# Tuning a minibinder against LolB

The target is the outer-membrane lipoprotein LolB from Pseudomonadota.

Target sequence: MTDQTASTESLDAPSADGGDSKPTAPQRRWLTRGTKEPGGKLPLFDEHGQKVSERTIRSCIHHGWAEPWFANPLKPDWLVCKITAAGRAVVNKS

Starting binder sequence: SIRRRLRKFRRFLDELERKYRPLFEERGLRRLARRFFRKHRRSYTRFYLPVLRHAARSKDKKEGEEDVAEAYFQARVPFVEFIREELKKPY

Here is the predicted structure of the unmutated complex.
């Protein structure tokens, strides 16, 4: 059986400048929660106790609005993120 | 139980504060330390408790236990690194 390498590059190339993109509603909701936490900690779980979408997390990291902070060395997929200055700026805009 | 898990988390926060609060106070940062540790004690309500409640209702007990463990990790990370970052700031 052939295994595919999980290394995926984002090939999304929208016509607009990437530096001024607006967050989607799920992204804004997630980032806003980080503004309320010590250190800008972004929760892995939503207010209902369910995991935040991996797509939301990865997209926010790609835009520079969130960044990885810690990983559990025994469980590498337990990645704790924090909101960046750029993330705080983008959710502060109406 | 939810109560038992919350007591364990509170013990962790008590031990963390006992270890690091004096470092803030040595730097004249007593008010910052009080504010910092109060803020972190409240964070469990925002992350950890919803996961505990969801897991208690879950049909998949193994997945629920894994989510609780992951949420516990997230609730206590990144206290050490956040403390270090706060101690670096000019005041």
């Amino acid at each position: 059986m052939t295994d595919q390498t999980a290394s995926t590059e984002s090939l999304d190339a929208p016509s607009a400048d990437g530096g001024d993109s607006k967050p989607t509603a799920p992204q804004r909701r997630w980032l806003t929660r980080g503004t309320k936490e010590p250190g800008g900690k972004l929760p892995l779980f939503d207010e209902h106790g369910q995991k935040v979408s991996e797509r939301t997390i990865r997209s926010c990291i790609h835009h520079g609005w969130a960044e990885p902070w810690f990983a559990n060395p025994l469980k590498p997929d337990w990645l704790v993120c924090k909101i960046t200055a750029a993330g705080r700026a983008v959710v502060n805009k109406s | 139980s939810i109560r038992r898990r919350l007591r364990k988390f509170r013990r962790f926060l008590d031990e963390l504060e006992r270890k690091y609060r004096p470092l803030f106070e040595e730097r004249g940062l007593r008010r910052l330390a009080r504010r910092f540790f109060r803020k972190h004690r409240r964070s469990y309500t925002r992350f950890y408790l919803p996961v505990l409640r969801h897991a208690a209702r879950s049909k998949d007990k193994k997945e629920g236990e894994e989510d609780v463990a992951e949420a516990y990790f997230q609730a206590r990370v990144p206290f050490v690194e956040f403390i270090r970052e706060e101690l670096k700031k000019p005041y």

All structures and outcomes here are computed predictions, and none has been tested experimentally.

## Round 1

With valine in place of Glu66, in the binder's third helix, predicted affinity falls sharply. The glutamate only grazes LolB's Trp78, yet the variant has no reliable modelled binding position. So slight a contact does not explain the loss. The starting design remains the running best.

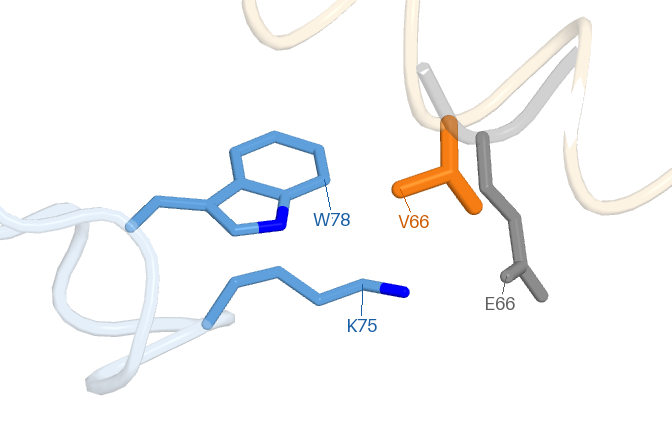
Valine in place of Glu66, overlaid on the earlier pose near LolB's Lys75 and Trp78, with the old side chain gray, the new one orange and target residues blue. These views use one predicted model apiece and draw its polar contacts as dashes; the text follows the consensus of the predictions, so the two can differ.

## Round 2

Serine in place of Tyr44 and tyrosine in place of Phe47 (second helix), with leucine in place of Glu70 (third helix), are predicted to improve binding. Leu70 gives up a salt bridge to LolB's Lys51 and a hydrogen bond to its Trp78, but still rests against the target's Leu44, Phe45 and Trp78. That greasy patch plausibly suits leucine better than a charged group.

Binder position 44 makes no lasting contact either way, while position 47 trades LolB's Pro43 for a brush with its Phe45. No mutation can be credited alone, and all three enter the running best.

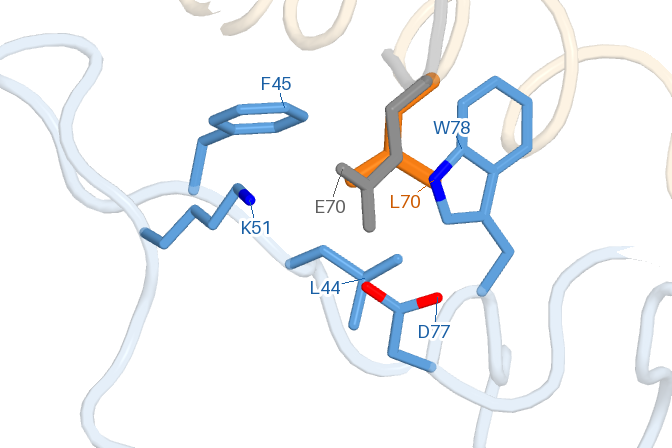
Leucine in place of Glu70, with LolB's Leu44, Phe45, Lys51 and Trp78.

## Round 3

Leucine in place of Phe82, in the third helix, is predicted to be neutral. The leucine reaches LolB's Trp69 where the phenylalanine has no consistent partner, but other contacts lapse, including that of binder Val77 with the same tryptophan. Gains and losses may cancel, and Phe82 stays.

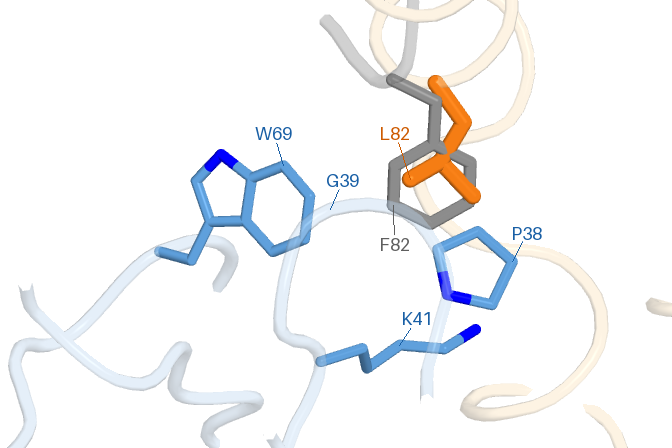
Leucine in place of Phe82, with LolB's Pro38, Gly39 and Trp69.

## Round 4

Asparagine in place of Pro78, in the third helix, is predicted to be strongly deleterious. The proline scarcely meets LolB's Trp69, but the variant cannot be placed with confidence. Proline restricts the backbone and often bends a helix, so its value here may lie in shape. It is kept.

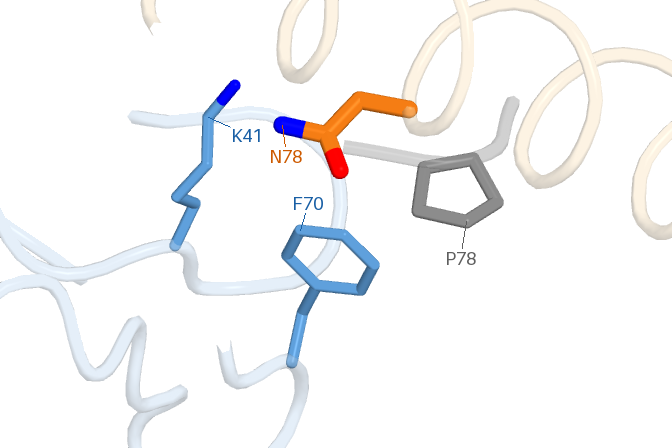
Asparagine in place of Pro78, with LolB's Lys41 and Phe70.

## Round 5

With tyrosine in place of Ser43, in the second helix, the design is predicted to bind far more weakly. The serine hydrogen-bonds to LolB's Glu37, whereas the variant forms no convincing complex. Tyrosine also carries a hydroxyl, but its long ring probably cannot put that group in the same spot. Ser43 remains.

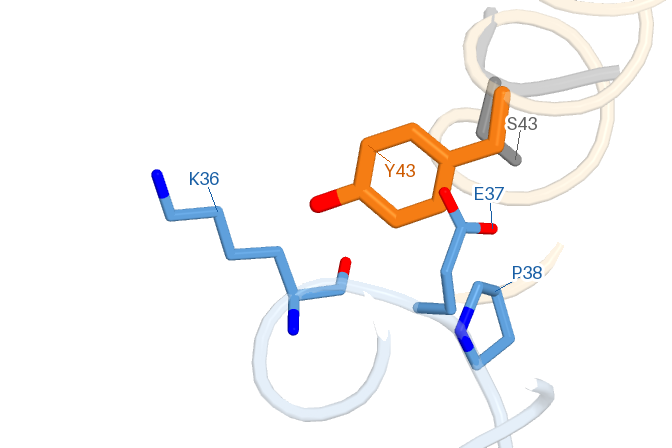
Tyrosine in place of Ser43, overlaid on the earlier pose near LolB's Lys36, Glu37 and Pro38.

## Round 6

The third helix takes glutamate in place of Ala69, leucine in place of Val77 and asparagine in place of Phe82, and the predicted effect is negative. Glu69 adds a salt bridge to LolB's Lys75, and Asn82 a hydrogen bond to the target's Pro38 backbone. However, Val77 nestles among LolB's Trp69, Phe70 and Val80, while leucine merely skims that phenylalanine. Lost packing may outweigh the polar gains, and the set is dropped.

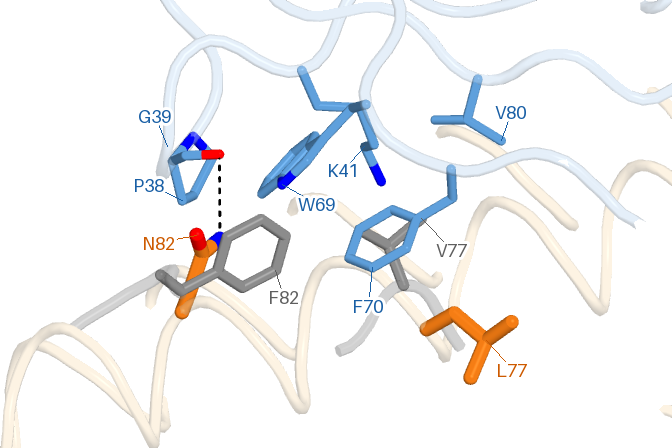
Leucine in place of Val77 and asparagine in place of Phe82, with LolB's Pro38, Trp69, Phe70 and Val80.

## Round 7

Arginine in place of Glu66 and glycine in place of Gln74, both in the third helix, are predicted to impair binding severely. Gln74 lies against LolB's Lys41, Pro43 and Leu44 and hydrogen-bonds to that leucine's backbone; the variant has no dependable pose. Glycine removes the side chain and tends to loosen helices, though round 1 suggests that losing Glu66 could suffice. Neither is kept.

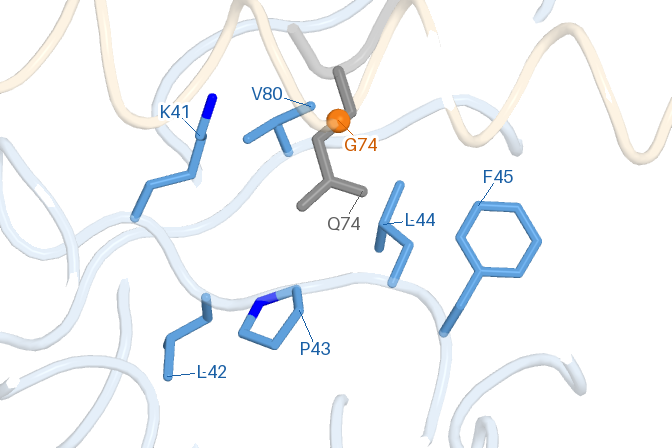
Glycine in place of Gln74, overlaid on the earlier pose near LolB's Lys41, Pro43 and Leu44.

## Round 8

With threonine in place of Val51, in the second helix, predicted affinity falls steeply. Valine sits against LolB's Phe45 and Gly49, and the variant's placement becomes uncertain. Threonine has nearly the same shape but swaps a methyl for a hydroxyl, suggesting that this spot disfavors polarity. Val51 stays.

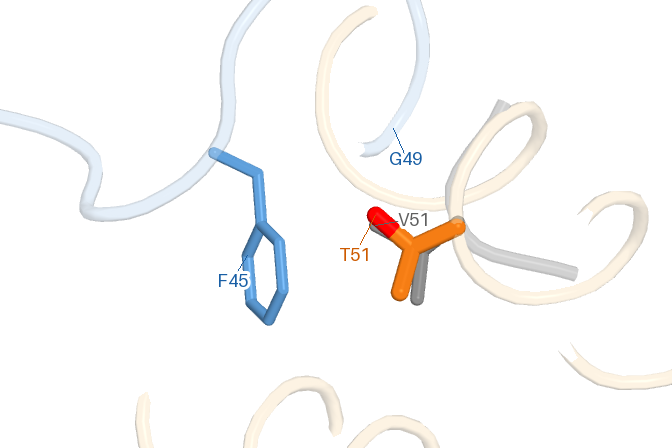
Threonine in place of Val51, with LolB's Phe45 and Gly49.

## Round 9

Leucine in place of Ala71 and alanine in place of Pro78, in the third helix, have a strongly negative predicted effect. The original residues only brush LolB's Phe45 and Trp69, respectively, and no trustworthy complex emerges. Crowding or altered helix shape could be responsible, but the contacts do not settle it. Both mutations are discarded.

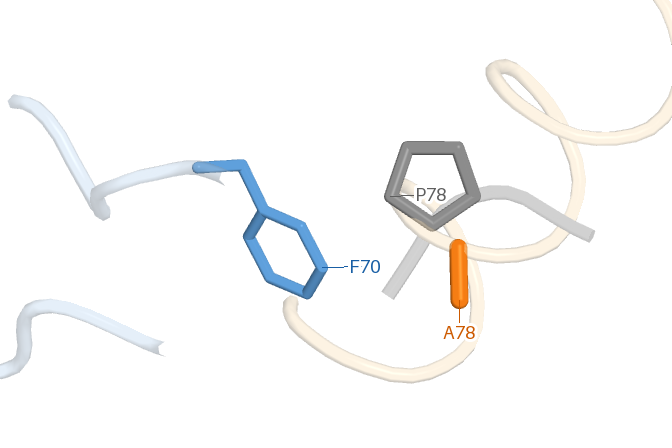
Alanine in place of Pro78, with LolB's Phe70.

## Round 10

Methionine in place of Glu66 with tryptophan in place of Gln74 is predicted to be highly deleterious. The binder again lacks a well-defined position on LolB. Losing the glutamine's hydrogen-bonding amide may matter, but cannot be separated from losing Glu66. The running best stands.

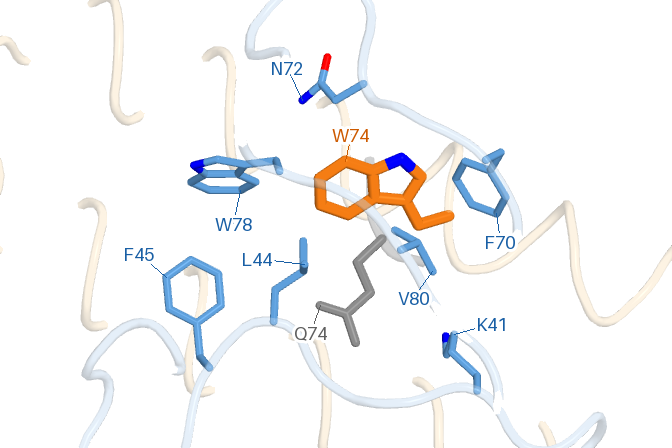
Tryptophan in place of Gln74, with LolB's Lys41, Leu44, Phe45 and Trp78.

## Round 11

Given tyrosine in place of Asp67, in the third helix, and tryptophan in place of Gln74, the design is predicted to bind much more weakly. Tyr67 still touches LolB's Phe45 but forfeits the salt bridge to its Lys51. Trp74 spreads across the target's loop, hydrogen-bonding to the backbone of Leu42 there instead of Leu44. The second helix also loses contacts with LolB's His48, Gly49 and Gln50, so added bulk may disturb the wider fit. Neither mutation is carried forward.

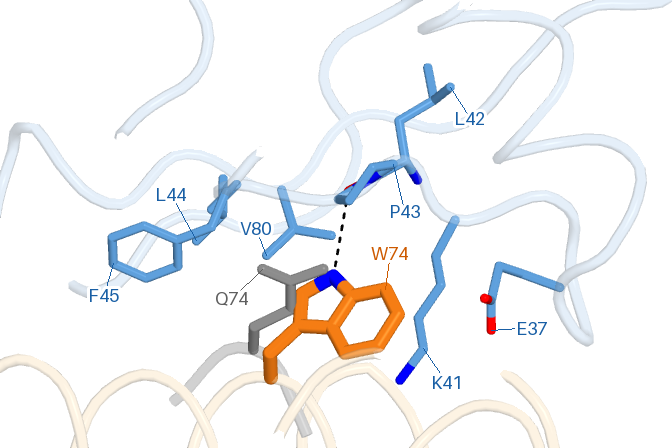
Tryptophan in place of Gln74, with LolB's Glu37, Lys41, Leu42, Pro43 and Leu44.

## Round 12

With methionine in place of Tyr47 and glutamate in place of Gln74, predicted affinity rises. Flexible Met47 settles against LolB's Phe45, which tyrosine only grazes. Glu74, similar in size to glutamine, preserves the hydrogen bond to the target's Leu44 backbone and forms a salt bridge with its Lys41. Either mutation could account for the gain, and both join the running best.

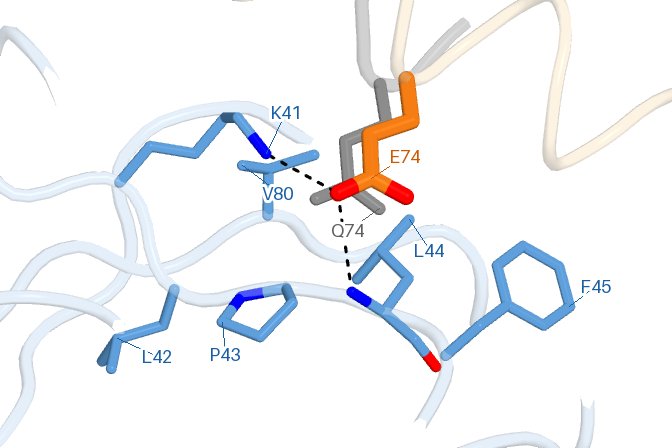
Glutamate in place of Gln74, with LolB's Lys41, Pro43 and Leu44.

## Round 13

Threonine in place of Phe73, lysine in place of Pro78 and alanine in place of Phe82, all in the third helix, are predicted to impair binding greatly. Shrinking the two aromatic residues costs contacts with LolB's Val80, Pro38 and Gly39. Although Lys78 hydrogen-bonds to the target's Leu42 backbone, the binder shifts and its Glu74 loses the salt bridge. All three are rejected.

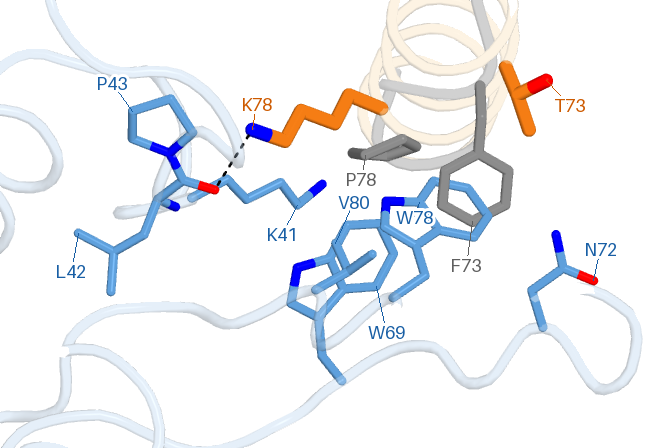
Lysine in place of Pro78 and threonine in place of Phe73, with LolB's Leu42, Trp69, Trp78 and Val80.

## Round 14

For asparagine in place of Ser43, glutamate in place of Val51 and leucine in place of Glu74, the predicted effect is strongly negative. No reliable pose remains. Leucine cannot reproduce the polar bonds to LolB's Lys41 and Leu44, and binder position 51 receives a charge where even threonine fares badly. The running best is unchanged.

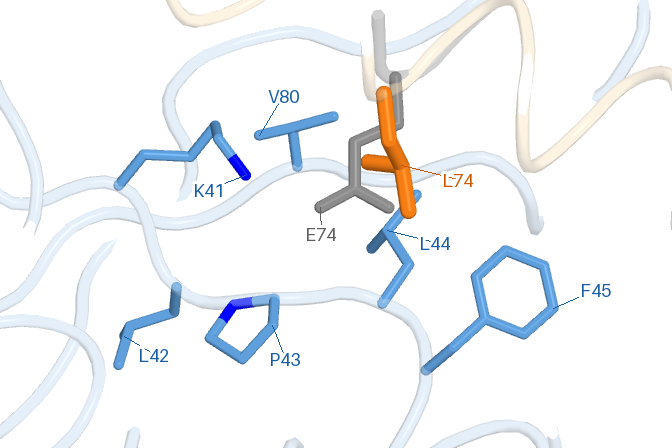
Leucine in place of Glu74, overlaid on the earlier pose near LolB's Lys41 and Leu44.

## Round 15

Lysine in place of Glu81, in the third helix, is predicted to be beneficial. The glutamate touches only LolB's Phe70; lysine lies along both that ring and the target's Trp69, and hydrogen-bonds to the tryptophan's backbone. Its hydrocarbon stem probably suits the aromatic surface, while its amine can donate to a carbonyl. Lys81 enters the running best.

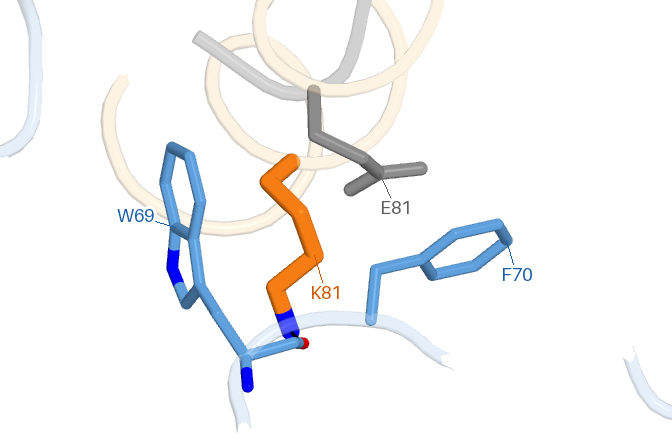
Lysine in place of Glu81, with LolB's Trp69 and Phe70.

## Round 16

With isoleucine in place of Phe36 and serine in place of His54 (second helix), plus phenylalanine in place of Val77, predicted affinity falls drastically. Beforehand, Phe36 meets LolB's Pro38, His54 its Gly49 and Gln50, and Val77 its Trp69, Phe70 and Val80. Afterward, no placement is convincing. Together with round 6, this hints that binder position 77 has little spare room, though neither round isolates it. None is retained.

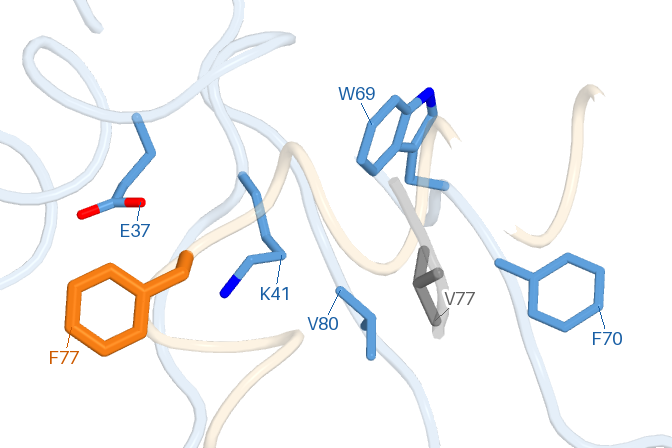
Phenylalanine in place of Val77, overlaid on the earlier pose near LolB's Trp69, Phe70 and Val80.

## Round 17

Tryptophan in place of Phe36, tyrosine in place of Lys39 and tyrosine in place of Pro50, along the second helix, are predicted to impair binding. Trp36 maintains contact with LolB's Pro38. Binder position 39 moves its hydrogen bond from the target's Lys36 backbone to Glu37, while position 50 keeps LolB's Glu47 but loses His48. These modest changes do not clearly explain the decline, and the set is dropped.

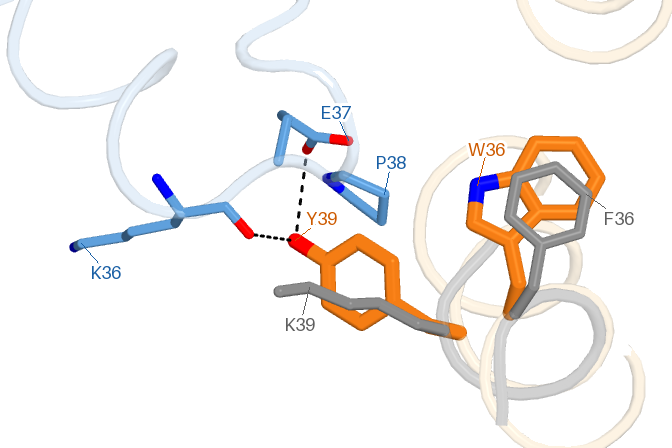
Tyrosine in place of Lys39 and tryptophan in place of Phe36, with LolB's Lys36, Glu37 and Pro38.

## Round 18

With phenylalanine in place of Met47, proline in place of Val51 and glutamine in place of Glu74, the design is predicted to bind more tightly. Phe47 leaves LolB's Phe45 to cover its Glu37, Lys41, Leu42 and Pro43, while nonpolar Pro51 meets the target's Phe45 and Gly49. Gln74 gives up the salt bridge but retains the hydrogen bond to LolB's Leu44 backbone. Broader packing may supply the gain, and all three are kept.

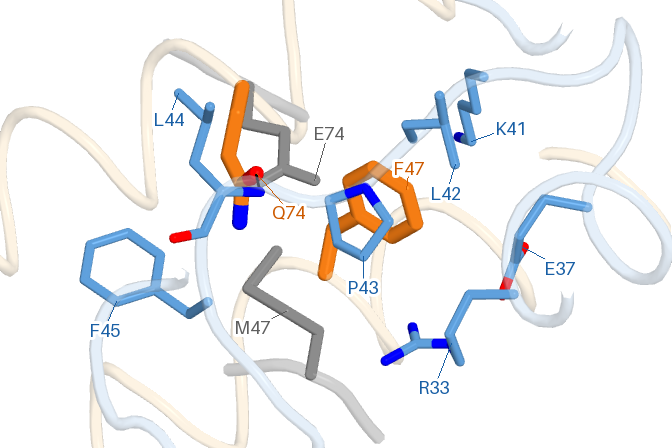
Glutamine in place of Glu74 and phenylalanine in place of Met47, with LolB's Glu37, Lys41, Pro43, Leu44 and Phe45.

## What LolB wants from a binder

The design from round 18 is the overall best, predicted to bind far more tightly than the start. Its differences are Ser44, Pro51, Leu70 and Lys81.

Final sequence: SIRRRLRKFRRFLDELERKYRPLFEERGLRRLARRFFRKHRRSSTRFYLPPLRHAARSKDKKEGEEDVALAYFQARVPFVKFIREELKKPY

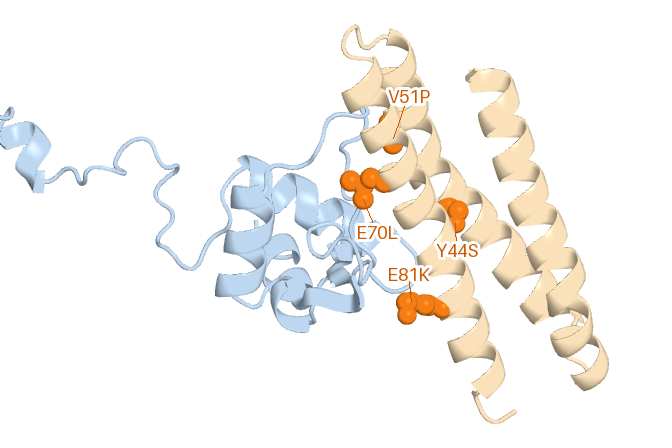
The final complex, with LolB pale blue, the binder pale orange and side chains that differ from the start as orange spheres.

The predictions favor nonpolar side chains at binder positions 47, 51 and 70, against the LolB loop carrying Pro43, Leu44 and Phe45. At position 74 they favor glutamine or glutamate, hydrogen-bonded to that loop's backbone. The target's Trp69 and Phe70 are covered by the binder's aromatic Phe73 and Phe82, compact Val77 and Pro78, and long Lys81. Polar links complete the interface: binder Ser43 and Arg46 to LolB's Glu37, and binder Asp67 to LolB's Lys51.

The predictions disfavor polarity at binder position 51, bulk at 43, and replacing Glu66 or Pro78, however sparse their contacts can look. On the weaker evidence of combined mutations, they also argue against enlarging Val77 or putting glycine, leucine or tryptophan at position 74.